A tyrosine on a β-strand of the bacterial chaperone IpgE lay at the heart of this binding site, with hydrophobic side chains beside it and acidic ones around the rim. The binder was an antibody Fv.

Target sequence: MEDLADVICRALGIPLIDIDDQAIMLDDDVLIYIEKEGDSINLLCPFCALPENINDLIYALSLNYSEKICLATDDEGGNLIARLDLTGINEFEDVYVNTEYYISRVRWLKDEFARRMKGY

Starting antibody: VH: EVQLVESGGGLVQPGRSLRLSCTASGFTFKIYRMDWVRQAPGKGLEWVAEINNPNGFIHTEYAESVKGRFTISRDDSKSIVYLQMNSLRTEDTALYYCTRAKTVIRRGRFSYAMDVWGKGTTVTVSS VL: DIQMTQSPSSVSASVGDRVTITCRASQSIRSVLNWYQQKPGKAPKLLIYKASTLQSGVPSRFSGSGSGTDFTLTISSLQPEDFASYFCQQSFSSVTTFGGGTKVEME

In silico complex, binder last:
Amino acid sequence: MEDLADVICRALGIPLIDIDDQAIMLDDDVLIYIEKEGDSINLLCPFCALPENINDLIYALSLNYSEKICLATDDEGGNLIARLDLTGINEFEDVYVNTEYYISRVRWLKDEFARRMKGY
Amino acid sequence: EVQLVESGGGLVQPGRSLRLSCTASGFTFKIYRMDWVRQAPGKGLEWVAEINNPNGFIHTEYAESVKGRFTISRDDSKSIVYLQMNSLRTEDTALYYCTRAKTVIRRGRFSYAMDVWGKGTTVTVSS
Amino acid sequence: DIQMTQSPSSVSASVGDRVTITCRASQSIRSVLNWYQQKPGKAPKLLIYKASTLQSGVPSRFSGSGSGTDFTLTISSLQPEDFASYFCQQSFSSVTTFGGGTKVEME
């Protein structure tokens, strides 16, 4: 069975990553991670530090309602993380479409939260 | 051919400063957490400091024994990590290792494991 | 800070022996524990991460187990190249800490 990390790299036309690496650097500006746990496969991107302002946290929660990407925090609550579940997606076109969607949204999230945090 | 090469160690008197450098090669430097770990003669390993820069926001942390005296920094364009050591004490005498830490993810938790180590550079603080 | 207590501080063993080293954390670190090997005069080398996952290139005679506060490194059949010091490390906290080390010596 072809490794999902390999399928993602091939779909995006980027070099394959090392077998022990979970990290993918895109266009020298976006670092995403692949999490495999049993049959579960997720894309993860810590895209900013966890906001201290509750309005930014509420905003992040509101995006969960309208987005297919889950916004969450890590165990220690240090970062906002964008997660996309790719479990069971194996066809090249489906991997490509979902990955392109994720990258587009992560770039927007980075810019959006950087802008909001400058407003303080 | 992943390599980390430390430099800048030496003999100094208490209260003085030194700056250590670690030059990295053979990997995409900017995506890795980098640490300094020291080992006093005949003793175990002591973590000193870390620097990580995922997606453009810098994170640093220090051991309590060096906080306020040491500063870690990095230059991603040159693939170098630095340790500025001020107000040196005799207990800072050690072999200082530079390390690359890979990111380890399990159930949404980000953690780190030092998968590449340099040979170290010796710092001796003595009157 | 999370204290890591390693035992024993040293062990004498012969080639072929089963060697067990333990590491205890002062609070739960779940499974966020690494093991390192250090031979005299050399830099440490990563053996195990996530308590039980072998680093690439590490022989299968090494194994790790445990979660919470109690962890074990096992060498199932000691080889001549395994005489070294072994260190555990928690990476659960942003302030990471090492255990005191265990020296495995030839009997």

All structures and effects described here came from computation, not from laboratory measurement. Numbering runs sequentially along each chain, and residues without a heavy-chain or light-chain label belong to IpgE. Each mutant was built on and compared with the working design, the best one so far.

The first mutant was heavy-chain N55D+K102F+G108A. The asparagine had hydrogen-bonded to the backbones of L31 and P46, the lysine had grazed D20, and the glycine backbone had bonded to E35. This combination was computed to be unfavorable, and no reliable complex emerged. Aspartate cannot donate hydrogen bonds as asparagine does, a plausible cost, though no replacement was tested alone.

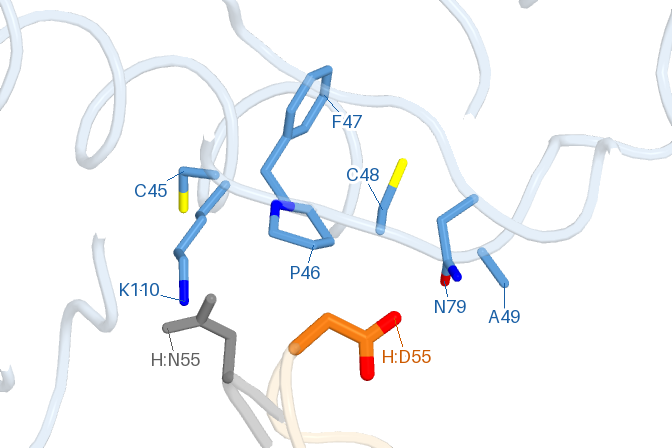
Heavy-chain N55D, with the old side chain gray, the new one orange, and target residues including P46 and K110 blue. Dashes in these pictures mark polar contacts in a single prediction; some don't hold up in repeat predictions, and the text doesn't count them.

Heavy-chain F110Y + light-chain Y49N altered a CDR-H3 ring nestled among Y33, L44, P46 and I81, and a framework tyrosine skimming D20. The pair was computed to be strongly unfavorable, leaving the antibody's placement uncertain. Burying a hydroxyl in that hydrophobic patch may have been costly.

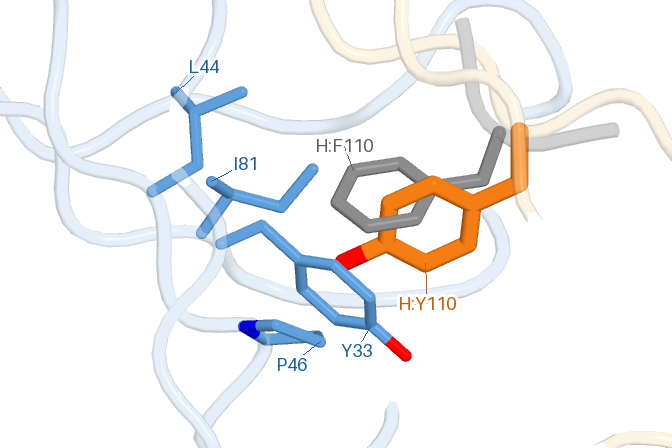
Heavy-chain F110Y among Y33, L44, P46 and I81.

In heavy-chain R106N + light-chain F92Y, the arginine had formed a salt bridge with E37, while the phenylalanine had brushed E76. The computed effect was neutral, and neither replacement was kept. The asparagine backbone bonded to E35 and heavy-chain K102 paired with D20, perhaps offsetting the lost bridge.

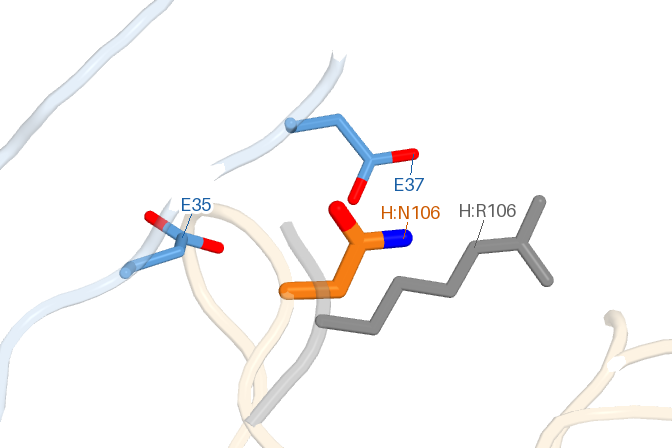
Heavy-chain R106N with E35 and E37.

Heavy-chain Y32L+T103Q replaced a CDR-H1 tyrosine hydrogen-bonded to D21 and a CDR-H3 threonine resting on Y33. It was computed to be highly unfavorable. Without a dependable structure, the missing hydroxyl and crowding by the longer glutamine remained only possible causes.

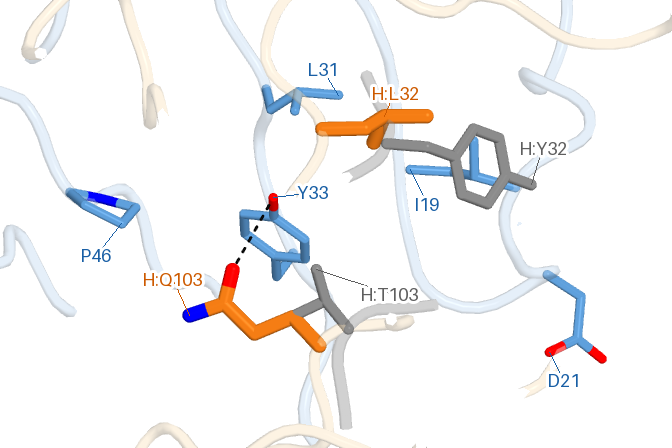
Heavy-chain Y32L+T103Q near D21, L31 and Y33.

Heavy-chain V104Y+I105H+G108F put three rings into CDR-H3. The valine had lightly touched Q22, the isoleucine had lain against Y33, E35 and L44, and the glycine had bonded to E35. The computed result was unfavorable, with no trustworthy binding geometry. Polar histidine may have been a poor substitute for an aliphatic contact.

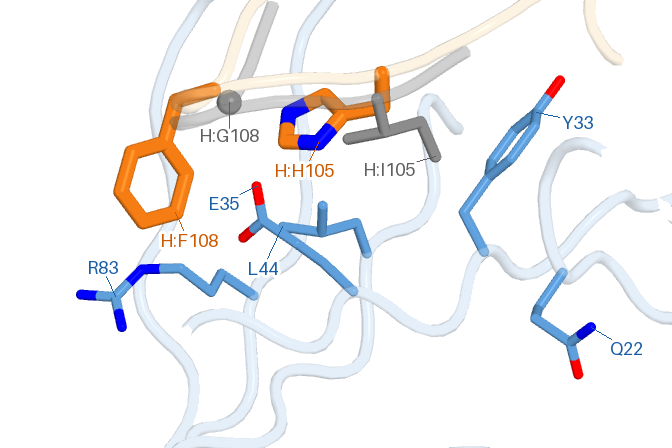
Heavy-chain I105H+G108F with Y33, E35, L44 and R83.

Heavy-chain N52F+I105L changed that same isoleucine, along with a CDR-H2 asparagine that had no stable contact. Computed to be favorable, this mutant became the working design. Leucine preserved the packing on Y33, E35 and L44 but lost a backbone bond to Q22, while phenylalanine just reached L31 and Y33. Either could have improved the hydrophobic fit.

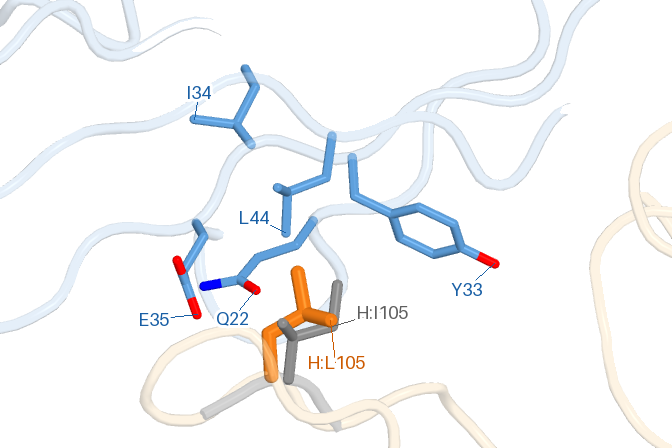
Heavy-chain I105L against Y33, E35 and L44.

Heavy-chain I31F enlarged a CDR-H1 residue lying on M25 and L31. The replacement was computed to be unfavorable and was dropped. The ring kept both partners and added A23, so the contacts did not explain the setback.

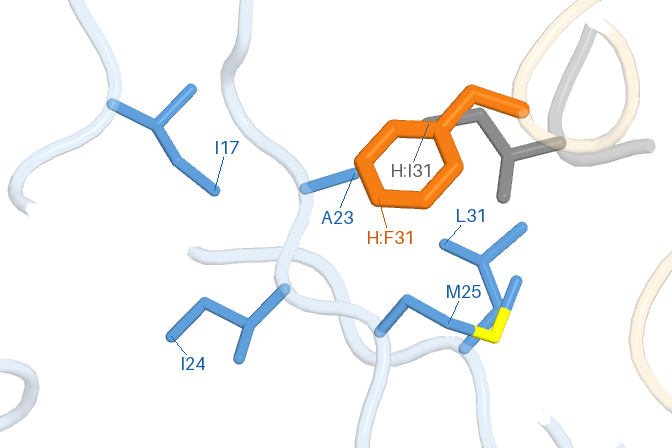
Heavy-chain I31F beside A23, M25 and L31.

Heavy-chain G108R added a long, basic side chain where only the backbone had engaged E35. It was computed to be favorable and was carried forward. Arginine retained that bond and took over contact with L44 from heavy-chain F110, while heavy-chain L105 bonded to Q22. The added reach and generally acidic surroundings may have outweighed repulsion from nearby R83.

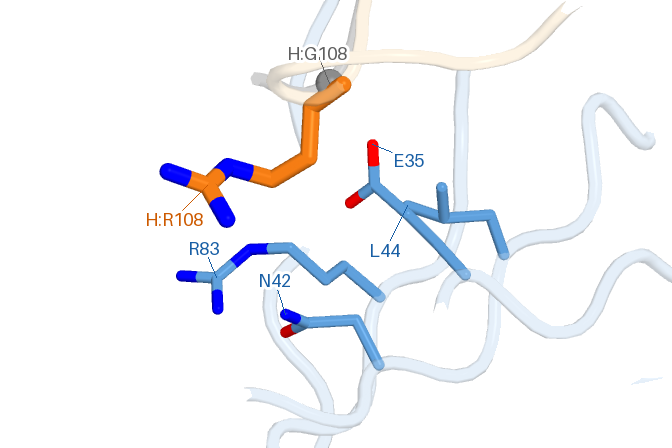
Heavy-chain G108R with E35, L44 and R83.

In heavy-chain T103V+V104I+R107N, the threonine had leaned on Y33, the valine had grazed Q22, and the arginine backbone had bonded to E35 and E37. The set was computed to be markedly unfavorable. The new valine still met Y33 and made a backbone bond to D21, but isoleucine and asparagine made only glancing contacts. Losing the threonine hydroxyl or the bonds to the glutamates may have unsettled the loop.

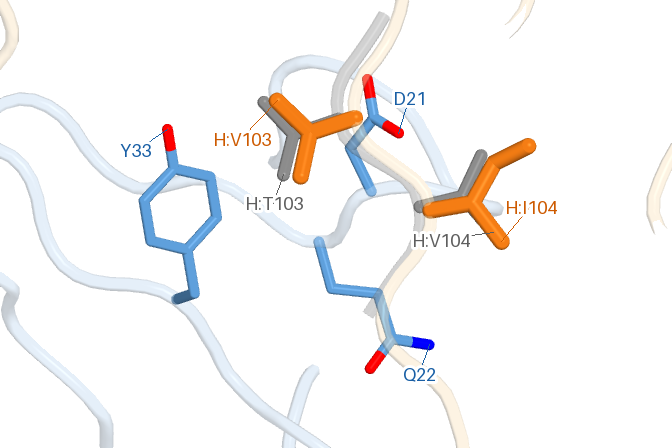
Heavy-chain T103V+V104I near D21, Q22 and Y33.

Heavy-chain K102F+V104I+R107N repeated two of those replacements, sparing the threonine and instead changing the lysine at the edge of D20. This version was computed to be favorable and became the working design. Phenylalanine found no steady partner, isoleucine settled against D21, and the asparagine backbone bonded to E35. Heavy-chain T103 gained a hydrogen bond to Y33, heavy-chain L105 reached I81, and heavy-chain R106 paired with D20, suggesting a reseated loop. The contrast with the preceding mutant could reflect the retained threonine, the new phenylalanine, or both.

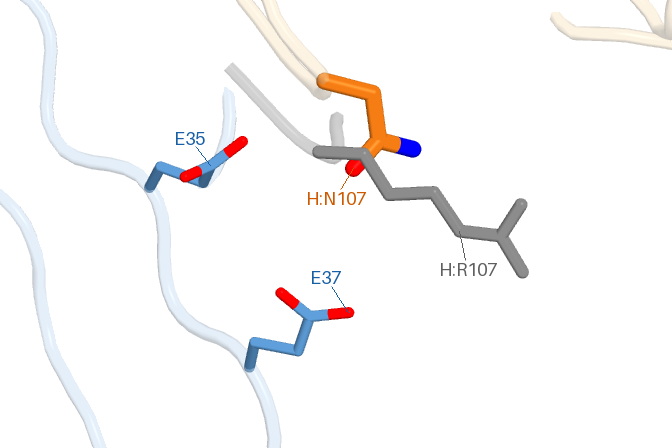
Heavy-chain R107N beside E35 and E37.

Heavy-chain T103K changed only the threonine that now both packed against and bonded to Y33. The computed effect was severely unfavorable, and the complex could not be modelled with confidence. As mutants carrying glutamine or valine here had also fared badly, the position seemed to need both small size and a hydroxyl.

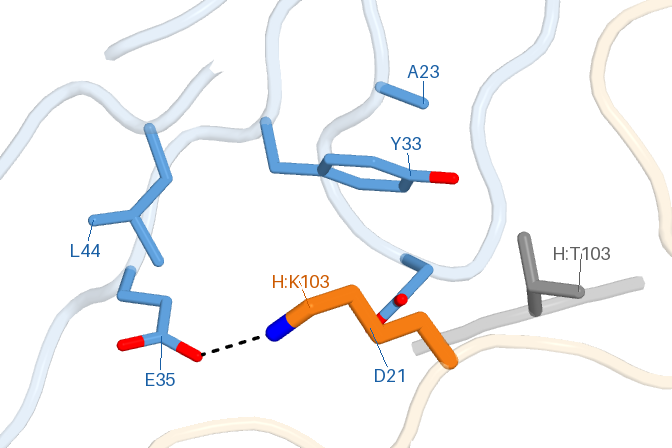
Heavy-chain T103K with D21, Y33 and E35.

Heavy-chain R108N + light-chain R30N removed two arginines, the first by now lying along D74 and D75, the second salt-bridged to D75. Together they were computed to be very unfavorable. The heavy-chain asparagine held only a backbone bond to D75, and the light-chain one had no lasting contact. This acidic loop probably favored positive charge nearby.

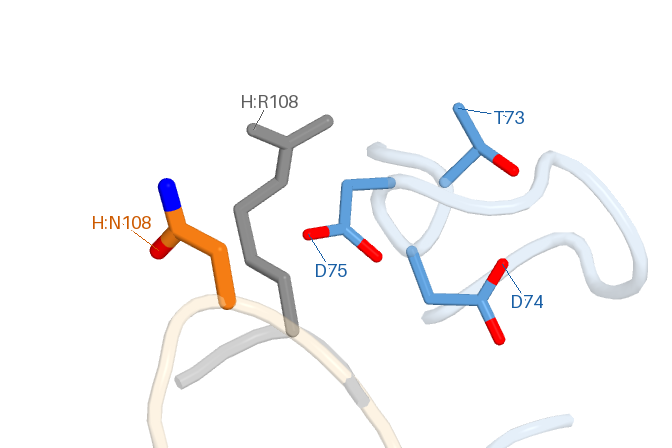
Heavy-chain R108N next to T73, D74 and D75.

Heavy-chain L105I+R108G + light-chain F92Y restored two starting residues and revisited the ring near E76. The leucine had touched Y33, L44 and I81, and the arginine D74 and D75. This mutant was computed to be strongly unfavorable. Isoleucine missed L44 and I81, and glycine left the acidic loop for E35. Since the light-chain replacement had appeared in a neutral mutant, the reversions were the likelier cause.

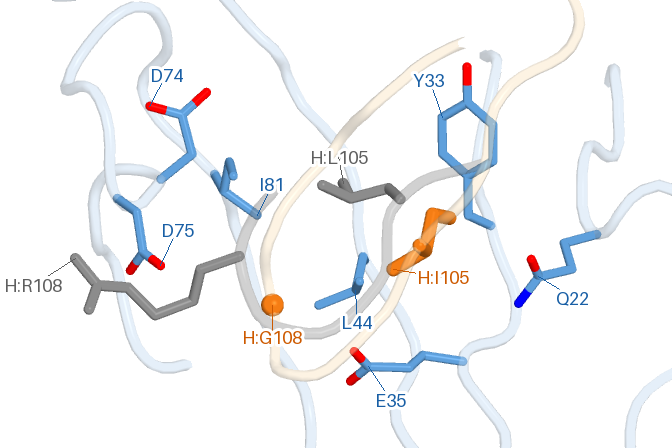
Heavy-chain L105I+R108G with Y33, L44, D74, D75 and I81.

Heavy-chain F57W expanded a CDR-H2 ring that sat on F47 and C48. The change was computed to be unfavorable. Tryptophan traded F47 for A49, and heavy-chain T103 lost its bond to Y33, hinting that the extra bulk shifted the antibody.

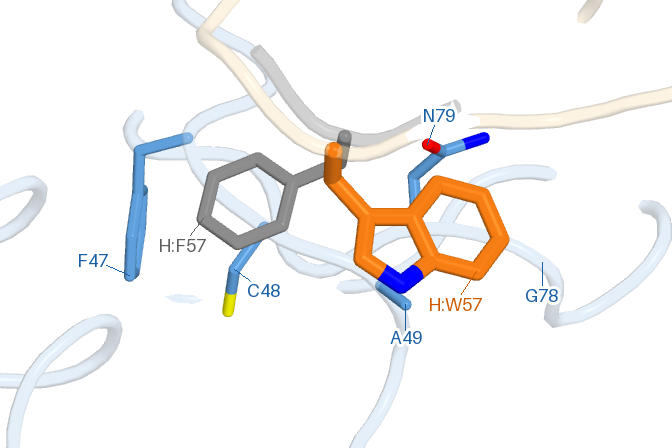
Heavy-chain F57W beside F47, C48 and A49.

Heavy-chain S111T added a methyl group to a CDR-H3 residue with no persistent target contact. It was computed to be favorable and joined the working design. Threonine likewise had no steady partner, but heavy-chain R108 gained a bond to the T73 backbone and heavy-chain F110 reached N79. The branched side chain may have helped by shaping the loop.

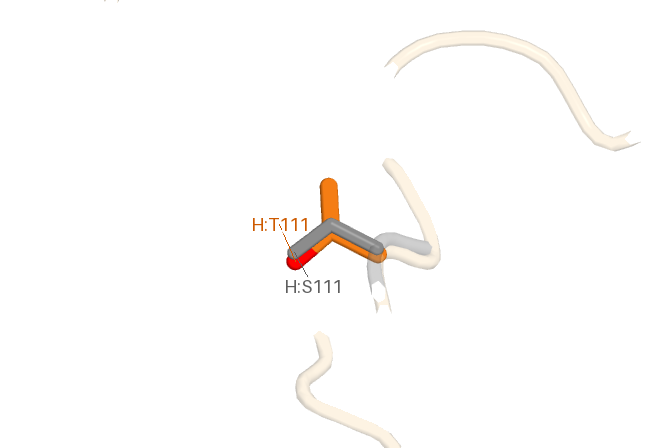
Heavy-chain S111T, with no target residue close enough to draw.

Heavy-chain I31F was then tried in this background, where the isoleucine still rested on M25 and L31. This time it was computed to be neutral, and the working design stood. The ring added contacts with D28, D29 and V30, but heavy-chain K30 lost M25 and its salt bridge to D28, possibly cancelling the gain.

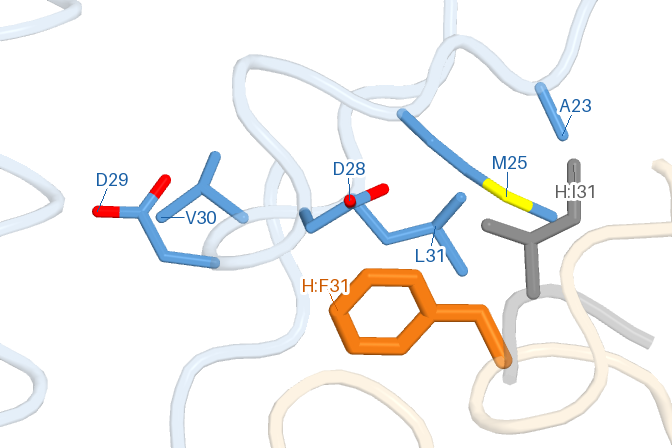
Heavy-chain I31F with M25, D28, D29, V30 and L31.

The best design overall carried heavy-chain N52F+K102F+V104I+I105L+R107N+G108R+S111T and an unchanged light chain. It was computed to be far more favorable than the start, with a confidently predicted interface.

Final antibody: VH: EVQLVESGGGLVQPGRSLRLSCTASGFTFKIYRMDWVRQAPGKGLEWVAEIFNPNGFIHTEYAESVKGRFTISRDDSKSIVYLQMNSLRTEDTALYYCTRAFTILRNRRFTYAMDVWGKGTTVTVSS VL: DIQMTQSPSSVSASVGDRVTITCRASQSIRSVLNWYQQKPGKAPKLLIYKASTLQSGVPSRFSGSGSGTDFTLTISSLQPEDFASYFCQQSFSSVTTFGGGTKVEME

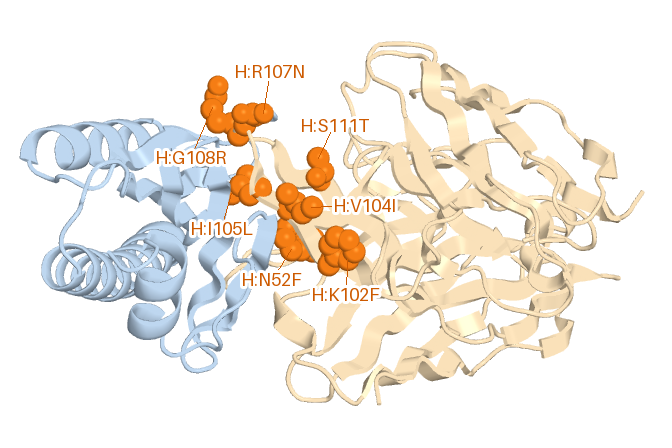
The final complex, with IpgE pale blue, the antibody pale orange, and side chains that differ from the start as orange spheres.

The predictions favored a CDR-H3 fitted closely around Y33, with a small hydroxyl residue at heavy-chain 103, leucine at heavy-chain 105 and phenylalanine at heavy-chain 110, supported indirectly by threonine at heavy-chain 111. Along the acidic rim they favored basic side chains: heavy-chain R108 and heavy-chain R109 at the D74 to E76 loop, and heavy-chain K30 at D28. Heavy-chain R106 bridged D20, D21 and E37, although it had seemed replaceable earlier. Heavy-chain N55 supplied hydrogen bonds to the target backbone, while heavy-chain I31 and heavy-chain F57 provided hydrophobic contacts that gained nothing from enlargement. The predictions argued against replacing heavy-chain T103 and, less directly, against adding polar groups to the hydrophobic patch or stripping positive charge from around D75.